The target was calmodulin-A isoform X1 from Mormyridae.

Target sequence: MESSLSLQADQLTEEQIAEFKEAFSLFDKDGDGTITTKELGTVMRSLGQNPTEAELQDMINEVDADGNGTIDFPEFLTMMARKMKDTDSEEEIREAFRVFDKDGNGYISAAELRHVMTNLGEKLTDEEVDEMIREADIDGDGQVNYEEFVQMMTAK

Starting binder sequence: EREREREERRLLRRKQWQALVLYHRVEKKRERVAEEARRNGSESARRLFRALSHLEEGVKELIRAARRALRSGGKGAERVFFFFRRLYFLFLLL

Predicted starting complex, target first:
Amino acid sequence: MESSLSLQADQLTEEQIAEFKEAFSLFDKDGDGTITTKELGTVMRSLGQNPTEAELQDMINEVDADGNGTIDFPEFLTMMARKMKDTDSEEEIREAFRVFDKDGNGYISAAELRHVMTNLGEKLTDEEVDEMIREADIDGDGQVNYEEFVQMMTAK
Amino acid sequence: EREREREERRLLRRKQWQALVLYHRVEKKRERVAEEARRNGSESARRLFRALSHLEEGVKELIRAARRALRSGGKGAERVFFFFRRLYFLFLLL
Repeated sequence: MESSLSLQADQLTEEQIAEFKEAFSLFDKDGDGTITTKELGTVMRSLGQNPTEAELQDMINEVDADGNGTIDFPEFLTMMARKMKDTDSEEEIREAFRVFDKDGNGYISAAELRHVMTNLGEKLTDEEVDEMIREADIDGDGQVNYEEFVQMMTAK
Repeated sequence: EREREREERRLLRRKQWQALVLYHRVEKKRERVAEEARRNGSESARRLFRALSHLEEGVKELIRAARRALRSGGKGAERVFFFFRRLYFLFLLL
């Protein structure tokens, strides 16, 4: 009974907790419980983006659960753990699989992977495509089925 | 040393897959938010659309960075892992 109420915290690994601490530090530069747009902007600019201050504030506002302008770490940890479970549900992973498996045949082929990468502006060589397929293809059949996709998506 | 390099290449390939999926998930949400903005004129939806557009491009750059790291024998791999975590958490927040 009481142990079931503590399972949320017990289900998080030390690595997951450390990752959420790092994420919180992206938003709390000074360590004073205040989330700032400056660090978020720095990350985005280092990746070639230039969001406006209003856009950064909109991103922060999605995090600010109680609307008081501050978020402490335990509150942040609880919110992030909940959002991560909702976002990585089986249905979300299956929907992502369908992006690659346009034929609906239950497999992702090298041709489908190449198409996706080309749409992103990355014209992979045959070797690069084959290496990506090999990384996900556990049973070695040259294609990636749903079970292999799930294992790759849930691997660290 | 060679074993460490092999594991790093495997992790980079996994990050390529995971970043591609993240890109799609961001794109899908961005499109849903864009439809909401068109349907009801919501200014908050327009602002979220622009934020997701920046995130989407950042994930695209991460995909490119992972490929560059693989082609350079792992140079920049730590940067790829570092930014993937941040962009993934930002997506969860949005």

All structures and binding outcomes described here were predicted by computation, and none was measured in an assay.

## Variant 1

H24I replaced a histidine in binder helix 1 that lay against target Ala96 and Val99. The variant ranked better and became the current lead. Isoleucine kept both contacts and also reached target Phe100, so a branched hydrocarbon probably suited this nonpolar patch better than a polar ring.

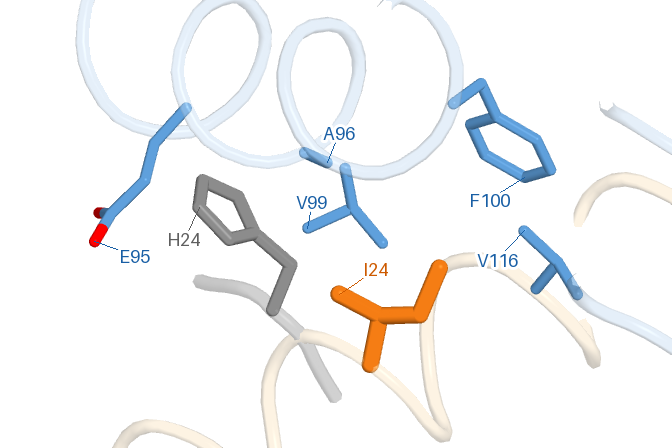
H24I near target Ala96, Val99 and Phe100, with the old side chain gray, the new one orange and target residues blue. Dashes in these pictures mark polar contacts in a single prediction; the text goes by what most predictions agree on, which may be fewer bonds.

## Variant 2

H54M altered a helix 2 histidine that had no persistent target contact in the current lead. Predicted binding was essentially unchanged, and the substitution was set aside. Methionine met target Pro51, Glu55 and Met59, but binder Arg25 lost its polar bonds to target Thr87 and Asp88, possibly offsetting any gain.

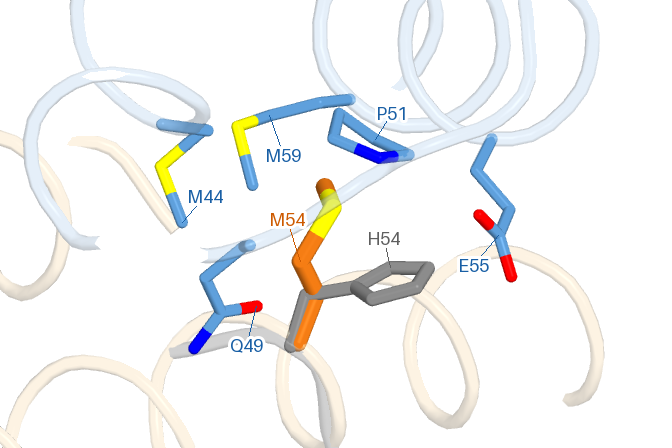
H54M near target Pro51, Glu55 and Met59, with the old binder superimposed on the new pose.

## Variant 3

Q18Y, V21I, S44H and F82H were combined. Binder Gln18 had hydrogen-bonded to the backbone of target Met152 and Ala155, Val21 had contacted target Phe100, Phe149 and Met153, and the other two had no stable partners. The set was expected to hurt binding and was dropped. Binder Tyr18 traded the hydrogen bonds for packing on target Phe149 and Met153, while binder Ile21 shifted toward target Ala96 and Phe97. Either disturbance could have mattered; the new histidines only grazed the target.

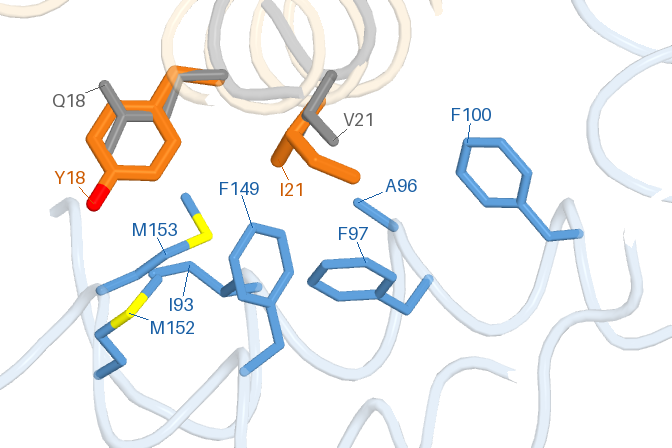
V21I and Q18Y among target Ala96, Phe97, Phe149 and Met153.

## Variant 4

L90I exchanged a helix 3 leucine that lacked a consistent target contact. The variant ranked level with the current lead, which was retained. Isoleucine touched target Leu47, apparently too modest an addition to matter.

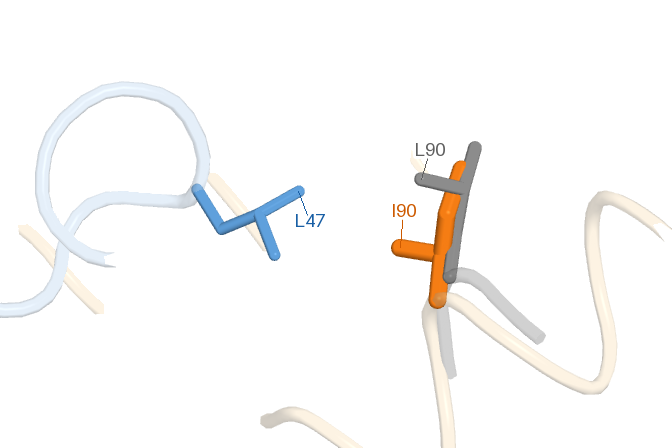
L90I beside target Leu47.

## Variant 5

This variant carried W17N, L20I, R67D and Y88N. Binder Trp17 had filled a target pocket including Phe100, Ile108, Leu113, Met132 and Met152, and binder Leu20 had touched target Phe100, Met117 and Leu120. Binder Arg67 had formed salt bridges with target Glu122 and Glu128, and binder Tyr88 a hydrogen bond with target Asp88.

The variant ranked far worse and was discarded. No reliable pose emerged, so new contacts could not be assigned. Emptying a hydrophobic pocket and placing an acid beside glutamates were both plausible causes.

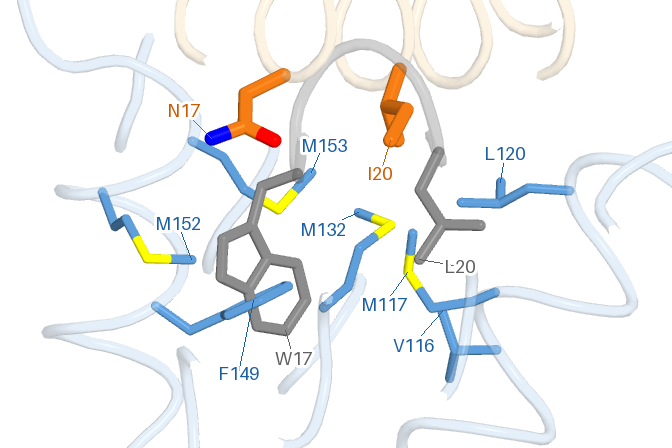
W17N and L20I with target Met117, Leu120, Met132 and Met152.

## Variant 6

R13S, K29H, L93Y and L94Q came next. Binder Arg13 had paired with target Glu131, binder Leu93 had rested on target Met80, and binder Lys29 and Leu94 had no lasting contacts. Binding was predicted to be much weaker, so the current lead stood. The pose shifted, and although binder Tyr93 still met target Met80, the salt bridges from binder positions 13, 25 and 32 disappeared. Their loss may have contributed, but no single substitution could be blamed.

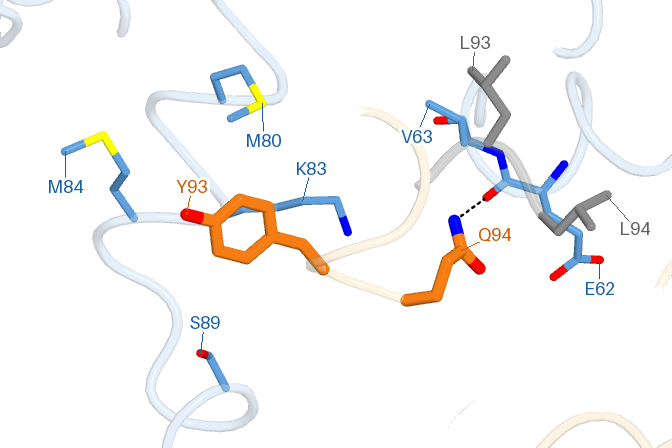
L93Y and L94Q near target Met80 and Lys83, with the old binder overlaid on the new pose.

## Variant 7

S44R, A51I, H54M and L90I changed binder positions that had no steady hold on the target. Together they were expected to help, and all were carried forward into the current lead. Arg44 formed a salt bridge with target Glu62, Ile51 packed against target Glu55 and Met59, Met54 met target Gln49 and Pro51, and Ile90 reached target Val43, Met44 and Met59. Since H54M and L90I had each been neutral alone, the gain probably required S44R, A51I or the combined packing.

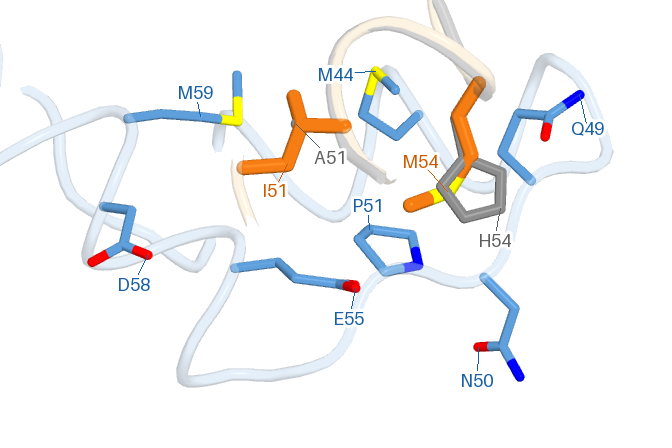
H54M and A51I near target Gln49, Pro51, Glu55 and Met59, with the old binder aligned to the new pose.

## Variant 8

R50E, R67S, F89L and L93F were introduced together. Binder Arg50 had paired with target Glu55, and binder Arg67 with target Glu122 and Glu128. Binder Phe89 had touched target Phe27, Ile35 and Phe76, and binder Leu93 target Leu40, Val63 and Ile71.

The combination ranked worse and was not kept. Binder Leu89 still reached target Phe27 and binder Phe93 packed more broadly, but both arginines' salt bridges were gone. Lost charge complementarity may have outweighed the added packing.

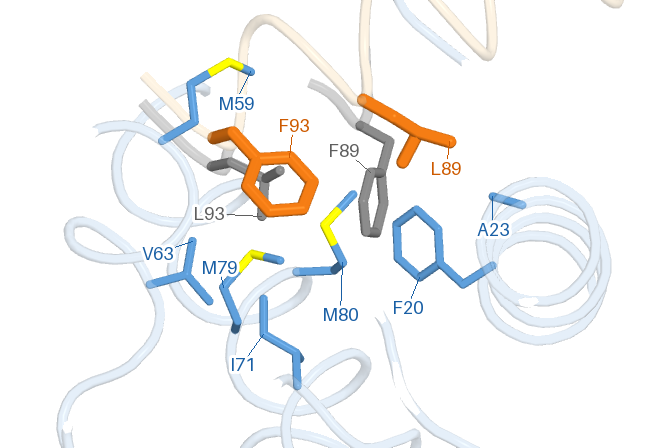
L93F and F89L among target Ala23, Met59, Val63, Ile71 and Met80.

## Variant 9

R13K altered a helix 1 arginine that formed a salt bridge with target Glu131 and lay along target Met132 and Glu135. This substitution was predicted to weaken binding and was rejected. Lysine still touched both glutamates but lost the salt bridge and the Met132 contact. Positive charge alone thus seemed insufficient, perhaps because arginine's longer reach and broad guanidinium group were needed.

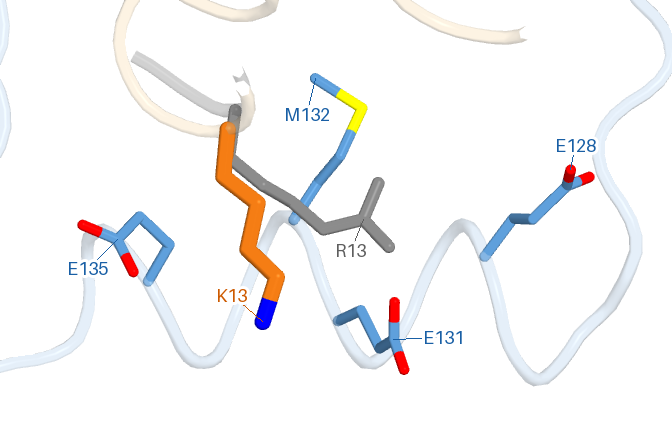
R13K beside target Glu131, Met132 and Glu135.

## Variant 10

The substitutions were R14Y, R64Y, R85Q and L93F. Binder Arg14 and Arg64 had paired with target Glu135 and Glu122, respectively. Binder Arg85 had touched target Leu26, and binder Leu93 target Leu40, Val63 and Ile71. Ranking worse, the variant left the current lead in place. The tyrosines stayed against the glutamates without ionic pairing, while binder Phe93 added target Met59, Met79 and Met80. Extra aromatic packing again seemed not to compensate for lost salt bridges, although L93F was never tested alone.

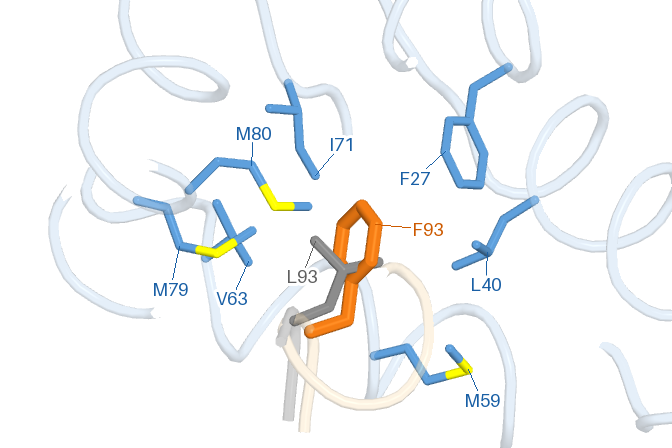
L93F surrounded by target Met59, Val63, Ile71, Met79 and Met80.

## Variant 11

L20A, R64K, F82E and R85M were tested jointly. Binder Leu20 had contacted target Phe100 and Met117, binder Arg64 had paired with target Glu122, and binder Arg85 had touched target Leu26. Binder Phe82 had no regular partner.

The variant was predicted to bind more tightly and became the current lead. All the new side chains only brushed the target, so their contacts did not explain the gain. Binder Val21 gained contact with target Phe100, and binder Phe89 with target Met79, which might reflect closer seating of the helices.

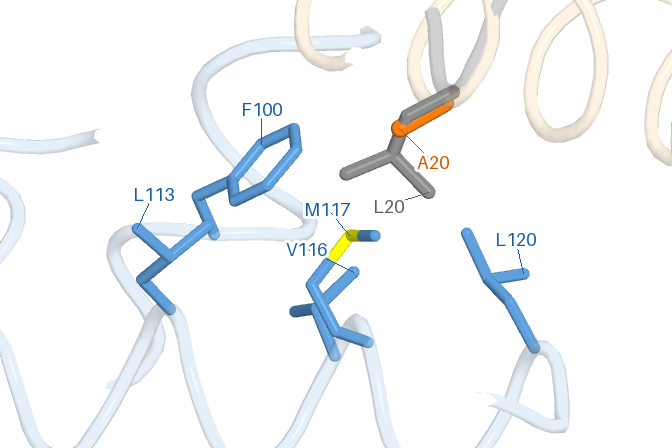
L20A near target Phe100, Met117 and Leu120.

## Variant 12

Q16L, R47L, R50P and L92E followed. Binder Gln16 had touched target Met132, binder Arg47 and Arg50 had paired with target Asp58 and Glu55, and binder Leu92 had lain against target Met80, Lys83 and Thr87. These changes were expected to hurt and were not adopted. Binder Leu16 kept its contact, but both salt bridges vanished and binder Glu92 no longer reached target Thr87. Proline, which lacks a backbone amide hydrogen, may also have destabilized helix 2.

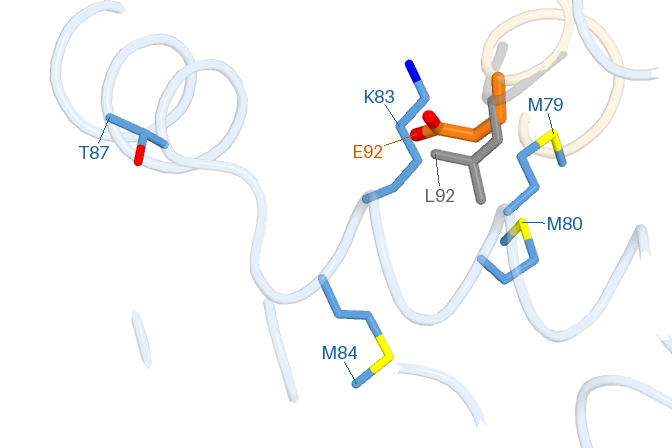
L92E beside target Met80, Lys83 and Thr87.

## Variant 13

R10K, W17M, R67S and I90W were combined. Binder Arg10 had paired with target Glu135, and binder Arg67 with target Glu122 and Glu128. Binder Trp17 had occupied its pocket and hydrogen-bonded to the target Met132 backbone, while binder Ile90 had touched target Phe27, Met44 and Met59.

Much weaker binding was predicted, and the set was discarded. Binder Met17 lost the hydrogen bond and no longer reached target Ile108, Ala136 or Val144. Both arginines' salt bridges also disappeared. These losses probably outweighed the new contacts of binder Trp90 with target Ile35, Leu40 and Ile60.

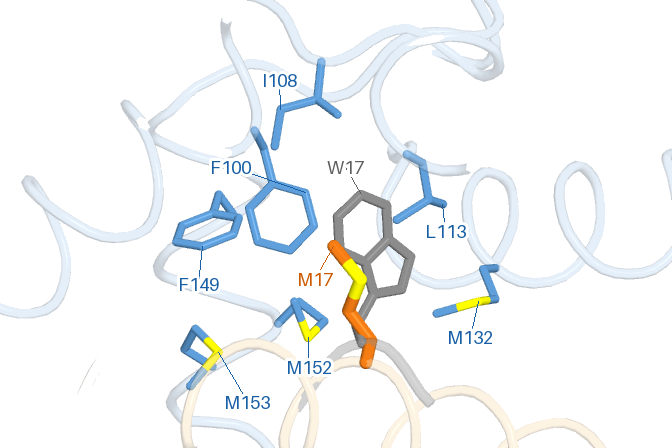
W17M among target Phe100, Ile108, Leu113, Met132 and Met152.

## Variant 14

This variant contained R14K, V21Y, R47E and F89Y. Binder Arg14 and Arg47 had paired with target Glu135 and Asp58. Binder Val21 had contacted target Phe100, Phe149 and Met153, and binder Phe89 target Phe27, Phe76, Met79 and Met80.

It ranked far below the current lead and was dropped. The pose moved, both salt bridges were lost, and binder Glu47 faced the like charge of target Asp58. Binder Tyr21 hydrogen-bonded to target Asp88, while binder Tyr89 left the hydrophobic cluster for target Lys83. Repulsion and poorly accommodated hydroxyl groups could both have contributed.

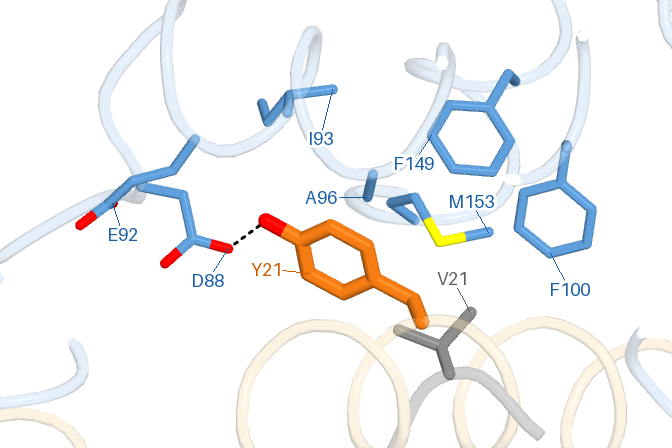
V21Y near target Asp88, Ile93, Ala96, Phe149 and Met153.

## Variant 15

F83R replaced a helix 3 phenylalanine that rested on target Leu47. Its rank was about the same, and the current lead was retained. Arginine also lay against target Leu47, perhaps through its aliphatic stem, suggesting that no aromatic ring was required.

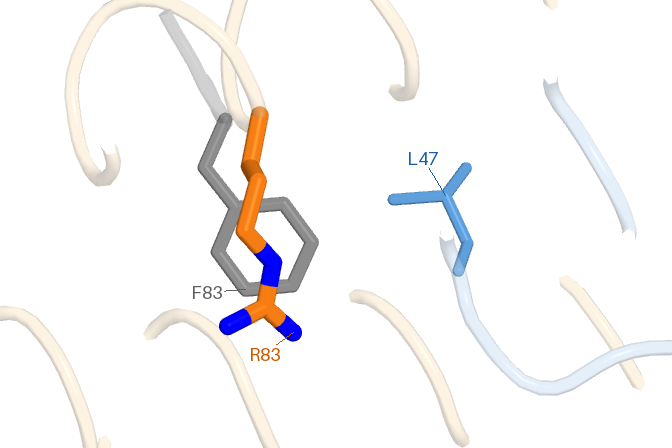
F83R beside target Leu47.

## Final design and target preferences

Variant 11 was the best design overall. It ranked far better than the starting binder and had a confidently predicted interface.

Final binder sequence: EREREREERRLLRRKQWQAAVLYIRVEKKRERVAEEARRNGSERARRLFRILSMLEEGVKELIKAARRALRSGGKGAERVFEFFMRLYFIFLLL

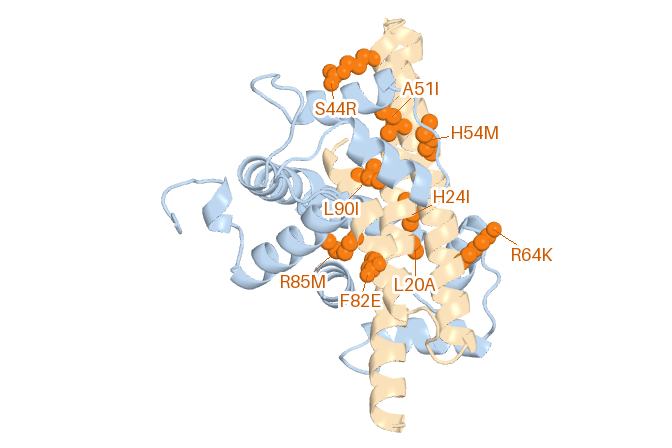
The final complex, with the target pale blue, the binder pale orange and side chains differing from the start as orange spheres.

The predictions favored hydrophobic anchors bordered by arginines. On binder helix 1, Trp17 filled the pocket around target Phe100 and Met132, supported by compact Val21 and Ile24 and by the hydrogen bonds of Gln18 to the target backbone. Binder Ile51, Met54, Phe89, Ile90, Leu92 and Leu93 covered a second, largely nonpolar surface that included target Phe27, Met44, Met59 and Met80. Arginines at binder positions 10, 13, 14, 25, 32, 44, 47, 50, 67 and 71 paired with target acids. Binder position 83 tolerated arginine, and the best design needed neither a large residue at 20 nor a salt bridge from 64.

Single substitutions supported only isoleucine over histidine at binder position 24 and arginine over lysine at 13. Less directly, the predictions argued against shrinking binder Trp17, removing binder Arg67, placing tyrosine at 21 or 89, introducing proline into helix 2, or facing the target's acids with negative charge.